Biochemist: The target is a phage tail assembly chaperone-like domain-containing protein, possibly just one domain of it, and the binder is a nanobody.

Target sequence: MARPTQDDFAVFTTRPKISTRDNDESSPTFGQRVVRDFTDAEWDDAKASAQYEIDNWDEAQLGRIRGERDYLLQQSDWAINNDSPLSSADQASVTTWRQELRDLPTSEADVADIVIPACPVSGVVDR

Starting nanobody: QVQLQESGGGLVQPGGSLRLSCAASGTILSPDYVGWYRQAPGKERELVASILKPDTDLYAESVEGRFTISRDNVKNTLYLQMNSLKPEDTAMYYCRDVLLGSWGQGTQVTVSS

Predicted complex (target, then binder):
């Protein structure tokens, strides 16, 4: 996973356009999408918004990682339940994998280097 | 694991049209900062079109008025409608979701008489 930089965001080099629906019933363009360039102020605001995403990407990425970890743990609870239909070997593999998810180094590692391990047993999670 | 898959490229005559598709799997495409880039032989990859926010689009000056970016959230798919194609549009076209750090593998567009 690569951390985004300004070069990844077109807004830093290219003025955006905005498309809006014309809702004035007396207008010759009523019901159409009309397009105009951003003003300089709007463009500056858009650059600031993109810069905010760059500056806060680590927190956002960490949230995505934690959300995916939590989802995968919830989706795999049945696999290690007392009533699980999985073999003892498969249950052990899933248990090890679930511990890898809990041990993801979200506080120690560079967040860009964190890799969510795939479940080793097919059919346990939907992804 | 996020995967982006481009399709719709091909060989077309000058003045022709193509519609590129980028289907996402493994997650939902980000609502913001998704777009198309292209790379011609011997050149750096460059922006073609991007959705900055809903209803707010960016286009490279060279494609403005000819290309239209759009998305279908039900199909989780990004599109690029390319009209009035020129030989200088010949390139490998890539889909990107900036916030997810994802690129597609590309689809070739060749505009030749």

Where is the site?

Structural biologist: It spans the target's Asp8, a hydrophobic patch around Phe9, Val11, Pro16 and Phe38, a strand from Lys17 to Ser19, and helical residues including Ala50, Glu53 and Trp57. Numbering runs sequentially along each chain, without an antibody scheme. All structures and outcomes here are computed, so they are plausible estimates rather than measurements. Each step mutates the template, the best nanobody so far.

Biochemist: What does p.Leu52Phe do in CDR2?

Structural biologist: It is disfavored by the calculation. Leu52 rests against the target's Val11, Pro16 and Phe38, whereas the mutant cannot be placed reliably. Phenylalanine is also hydrophobic, but its rigid ring may be too bulky here.

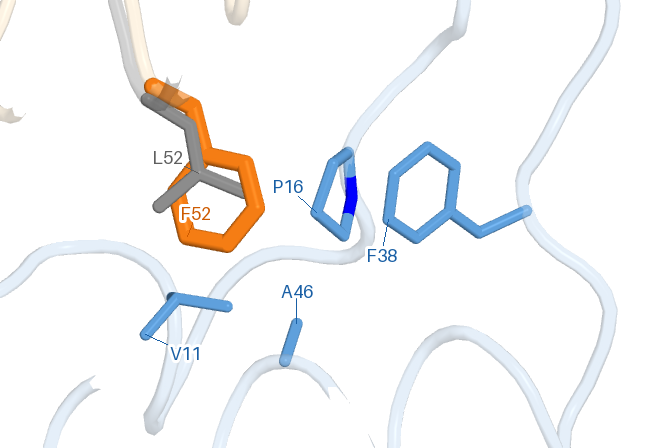
The p.Leu52Phe site, with the old side chain gray, the new one orange, and target Val11, Pro16, Phe38 and Ala46 blue. Each close-up shows one of several predicted models, with close polar atoms joined by dashes; a bond that most other predictions lack is treated as absent in the text.

Biochemist: And p.Tyr33Trp in CDR1?

Structural biologist: That is inferior by the score. Tyr33 touches target Phe9 and Ala50 and hydrogen-bonds to the Ala50 backbone. Tryptophan leaves the binding mode uncertain, perhaps because its double ring crowds the helix.

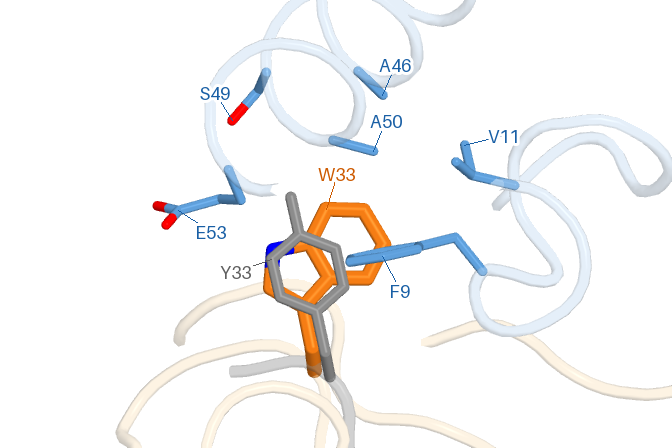
The p.Tyr33Trp mutation beside target Phe9, Ala50 and Glu53.

Biochemist: How does p.Leu99Phe fare in CDR3?

Structural biologist: The calculation disfavors it. Leu99 lies against target Phe9 and Glu53, while its backbone hydrogen-bonds to Trp57 and Arg64. No dependable complex emerges with phenylalanine, suggesting that hydrophobicity alone is insufficient.

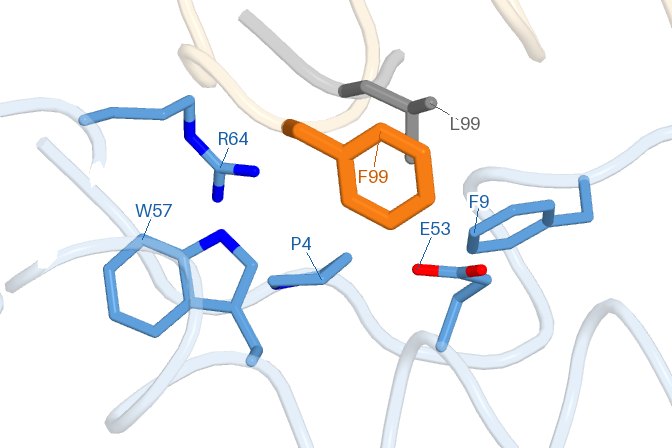
Target Phe9, Glu53, Trp57 and Arg64 around p.Leu99Phe.

Biochemist: What about p.Asp57Glu in CDR2?

Structural biologist: It is about level by the score, so the template keeps aspartate. Both residues form a backbone-to-backbone hydrogen bond with target Lys17, which probably makes side-chain length unimportant.

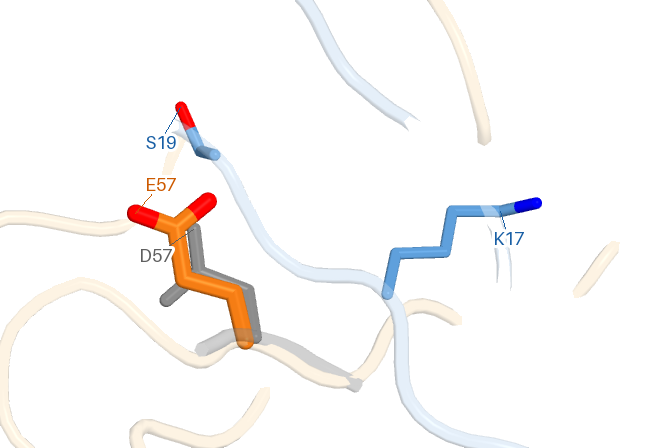
The p.Asp57Glu mutation with target Lys17 and Ser19.

Biochemist: What happens with p.Leu99Asp?

Structural biologist: The mutant is inferior by the score, and its placement is unreliable. A short carboxylate probably cannot replace leucine's nonpolar contact with target Phe9, and it may repel Glu53.

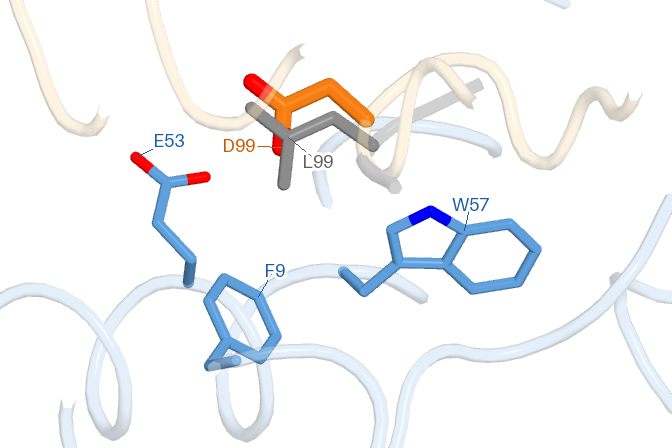
The p.Leu99Asp mutation near target Phe9, Glu53 and Trp57.

Biochemist: And p.Leu99Tyr+p.Gly101Thr, both in CDR3?

Structural biologist: This pair is strongly disfavored by the calculation. In the template, Leu99 meets target Phe9 and Glu53, while Gly101 only grazes Met1 and Ala2. The mutant has no trustworthy pose, and this step alone cannot divide the blame.

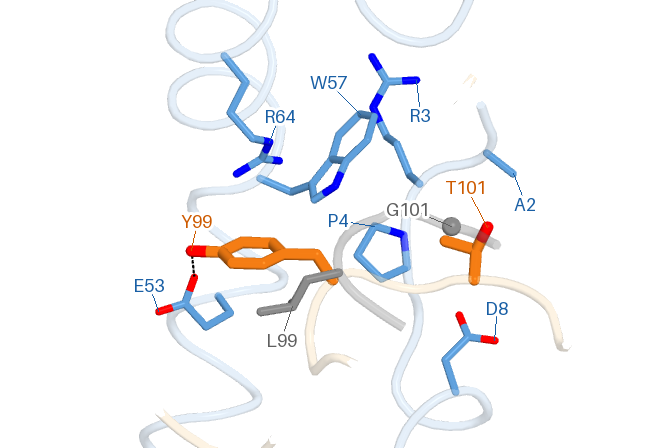
The p.Leu99Tyr+p.Gly101Thr pair among target Ala2, Pro4, Asp8, Glu53 and Trp57.

Biochemist: What does p.Leu99Tyr do alone?

Structural biologist: By the score, it is inferior. As with phenylalanine, the docking is uncertain, so a ring seems a poor substitute for leucine beside target Phe9. The loss is smaller than the pair's, suggesting that Thr101 adds a penalty in that combination.

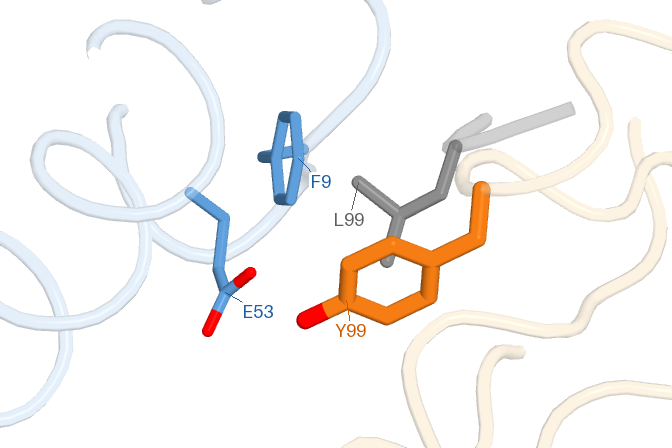
Target Phe9 and Glu53 beside p.Leu99Tyr.

Biochemist: How about p.Asp55Ser+p.Val98Arg, in CDR2 and CDR3?

Structural biologist: It is far inferior by the score, with no reliable pose. Asp55 pairs its backbone with target Ser19 and forms a salt bridge with Arg33, and Val98 sits against target Asp8 and Phe9. Serine lacks the charge and arginine may overfill valine's space, so either could be responsible.

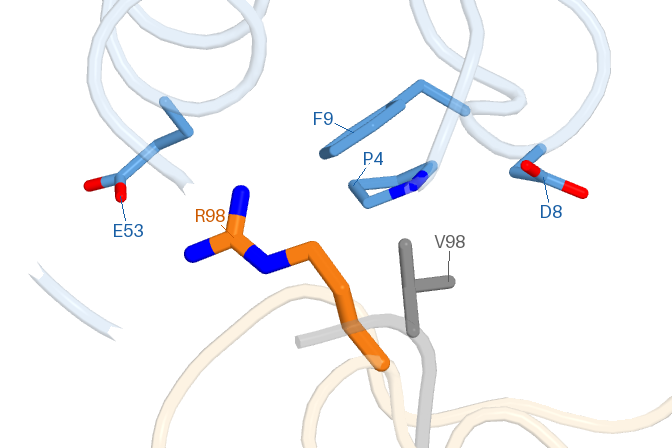
The p.Val98Arg mutation, overlaid on the template's pose, with target Pro4, Asp8, Phe9 and Glu53.

Biochemist: What comes of p.Leu52Pro+p.Leu99Arg?

Structural biologist: The calculation disfavors the combination. It replaces one leucine facing target Val11, Pro16 and Phe38 and another facing Phe9 and Glu53, leaving no convincing complex. Proline might distort CDR2, or arginine might bury a charge unfavorably.

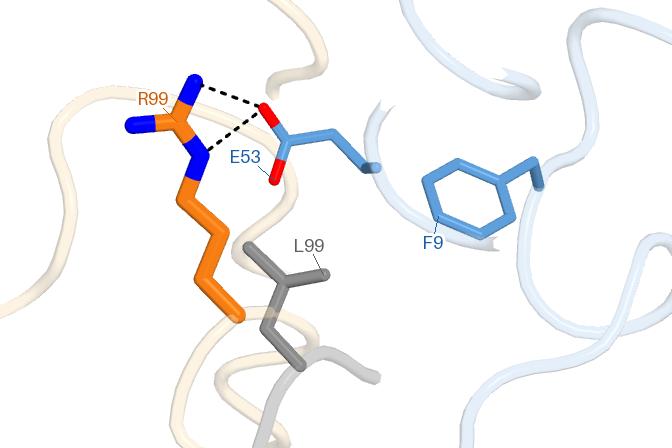
The p.Leu99Arg mutation next to target Phe9 and Glu53.

Biochemist: And p.Val98Asn?

Structural biologist: Asparagine is inferior by the score. Valine's contacts with target Asp8 and Phe9 give way to an uncertain arrangement. The two side chains are fairly close in size, so polarity beside the aromatic ring is the likelier problem.

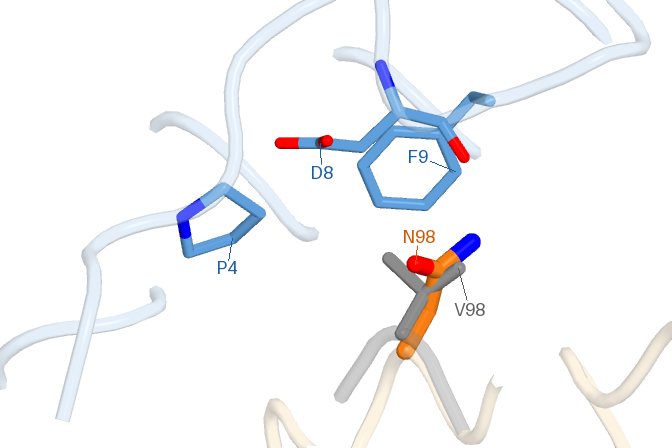
The p.Val98Asn mutation, superimposed on the template's pose, with target Pro4, Asp8 and Phe9.

Biochemist: What does p.Tyr33Glu give?

Structural biologist: It is favored by the calculation and becomes the template. Glu33 still touches target Phe9 but gives up the packing and hydrogen bond at Ala50. The nanobody shifts: its Leu47 reaches target Pro16, its Asp55 backbone bonds to target Arg33, and its Leu52 leaves the hydrophobic patch. Its Asp32 also approaches the similarly charged target Glu53. These mixed changes do not readily explain the gain.

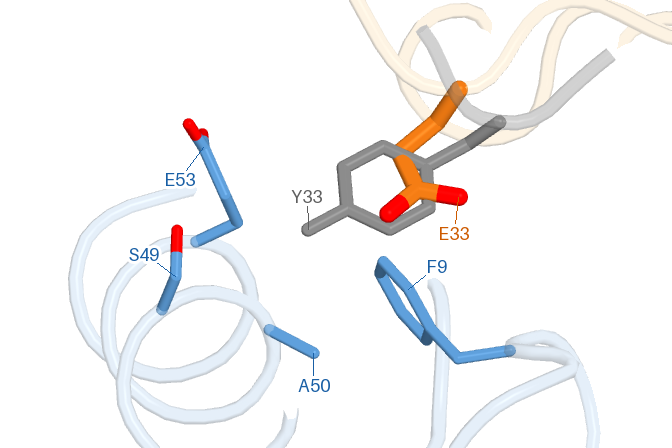
Target Phe9, Ser49, Ala50 and Glu53 around p.Tyr33Glu.

Biochemist: On that template, how does p.Leu58Ile in CDR2 do?

Structural biologist: It is disfavored by the calculation. Leucine contacts target Pro16, Ile18 and Phe38, while isoleucine, in a shifted pose, meets Ala10, Val11, Thr14 and Pro16. The nanobody's Leu52 regains Val11 and Pro16, but its Leu47 loses Pro16 and its Thr56 loses Ile18. Branching nearer the backbone may seat the loop less well.

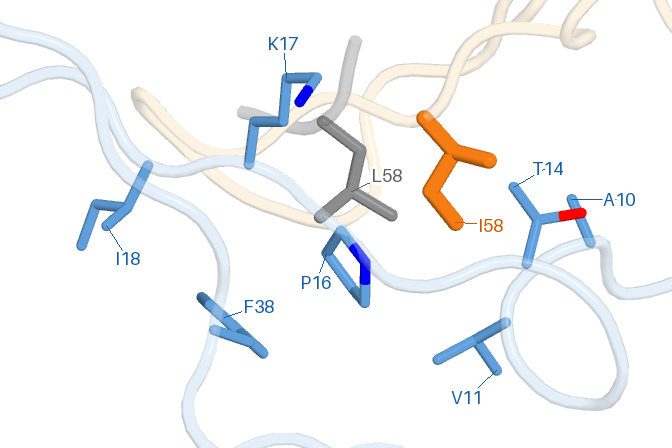
The p.Leu58Ile mutation among target Ala10, Val11, Thr14, Pro16, Ile18 and Phe38.

Biochemist: And p.Asp32Leu+p.Leu58Ile?

Structural biologist: Together they are inferior by the score. In CDR1, Leu32 replaces a likely repulsion from target Glu53 with packing against Phe9 and Glu53. However, Ile58 keeps only Pro16 of leucine's target partners. Given the previous step, isoleucine may account for the loss, and Leu32's own value is unknown.

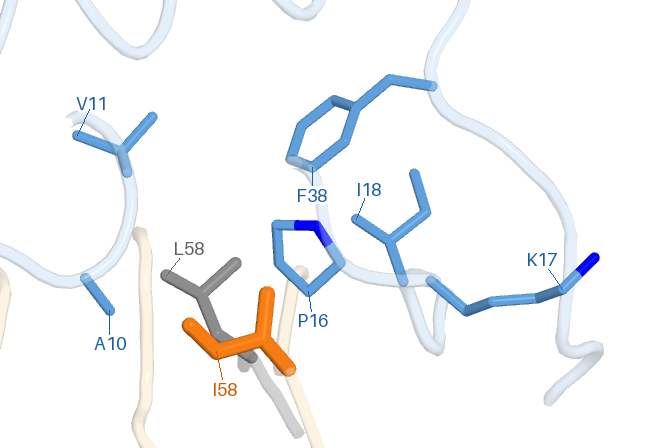
The p.Leu58Ile mutation with target Pro16, Ile18 and Phe38.

Biochemist: What about p.Gly26His+p.Asp55Gln?

Structural biologist: The calculation disfavors that heavily. In the template, CDR1's Gly26 just brushes target Glu68 and Arg127, and the Asp55 backbone bonds to target Arg33. The mutant cannot be positioned with confidence. Added bulk at 26 or lost charge at 55 could each contribute.

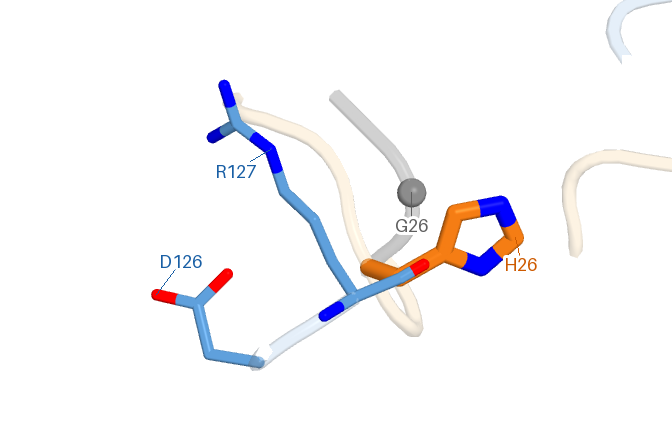
The p.Gly26His mutation, overlaid on the template's pose, near target Asp126 and Arg127.

Biochemist: How does p.Gly101Arg turn out?

Structural biologist: It is superior by the score and joins Glu33 in the template. Where glycine scarcely reaches target Ala2, arginine lies against Met1, Pro4 and Trp57, hydrogen-bonds to the Ala2 backbone and forms a salt bridge with Asp8. The nanobody's Thr56 also picks up target Thr20. Length and positive charge probably offer what threonine cannot.

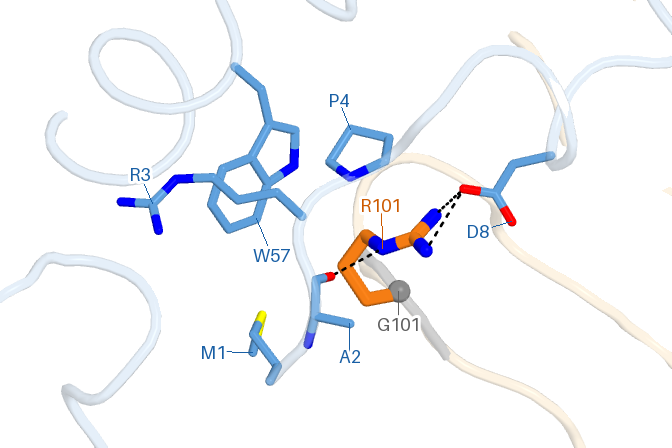
Target Met1, Ala2, Pro4, Asp8 and Trp57 around p.Gly101Arg.

Biochemist: And p.Gly26Pro+p.Glu33Tyr?

Structural biologist: The calculation favors this pair, and both are kept. Pro26 rests against target Arg127, which glycine hardly reaches. The restored Tyr33 contacts target Ala50 and Glu53 as well as Phe9, and recovers its bond to the Ala50 backbone. The pose shifts, returning the nanobody's Leu52 to target Val11 and Pro16 and drawing its Asp32 away from Glu53. Neither mutation can be credited separately.

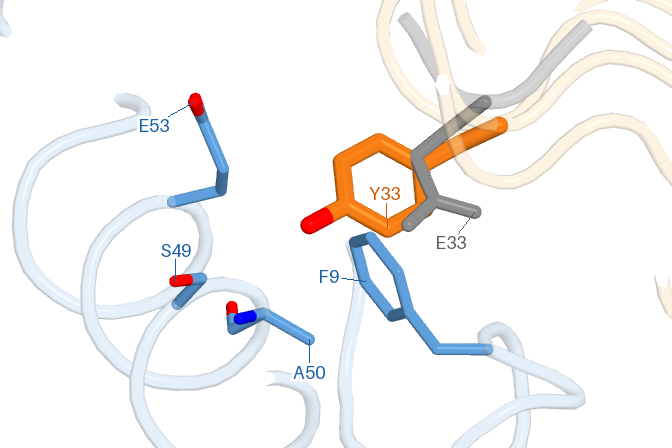
The p.Glu33Tyr mutation beside target Phe9, Ser49, Ala50 and Glu53.

Biochemist: Which design is best overall?

Structural biologist: The one carrying p.Gly26Pro+p.Gly101Arg, with position 33 back to tyrosine. It is far superior to the start by the score, and its interface is confidently predicted.

Final nanobody: QVQLQESGGGLVQPGGSLRLSCAASPTILSPDYVGWYRQAPGKERELVASILKPDTDLYAESVEGRFTISRDNVKNTLYLQMNSLKPEDTAMYYCRDVLLRSWGQGTQVTVSS

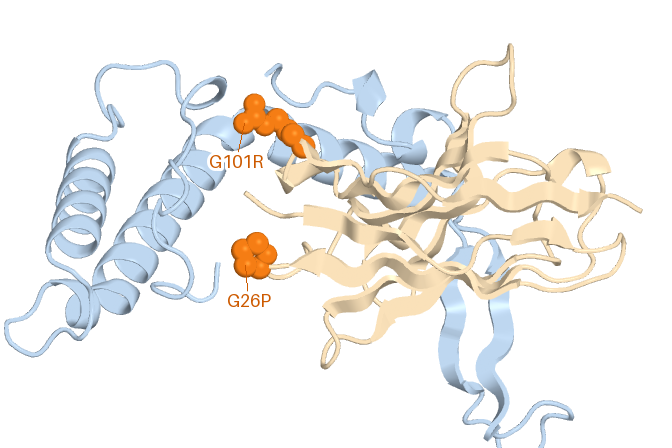
The whole final complex, with the target pale blue, the nanobody pale orange, and its Pro26 and Arg101 side chains as orange spheres.

Biochemist: So what does this target want from a binder?

Structural biologist: The predictions favor aliphatic side chains on its hydrophobic patch: the nanobody's Val98 and Leu99 against target Phe9, and its Leu52 and Leu58 against Val11 and Pro16. Binder positions 55 and 57 pair their backbones with the target strand, and 57 accepts aspartate or glutamate. The binder's Asp55, Glu64 and Arg96 complement the charges of target Arg33, Lys17 and Asp8, respectively.

They also favor a long arginine at binder position 101. In the final model it touches target Met1, Pro4, Trp57 and Ala112 and bonds to the Met1 and Ala112 backbones, without the earlier salt bridge. Pro26 is favored together with Tyr33, although glutamate outranks tyrosine in the starting background.

The predictions argue against rings or aspartate at binder position 99, phenylalanine at 52, tryptophan at 33, asparagine at 98 and isoleucine at 58. Replacing Asp55 also looks risky, though that evidence comes only from paired mutations.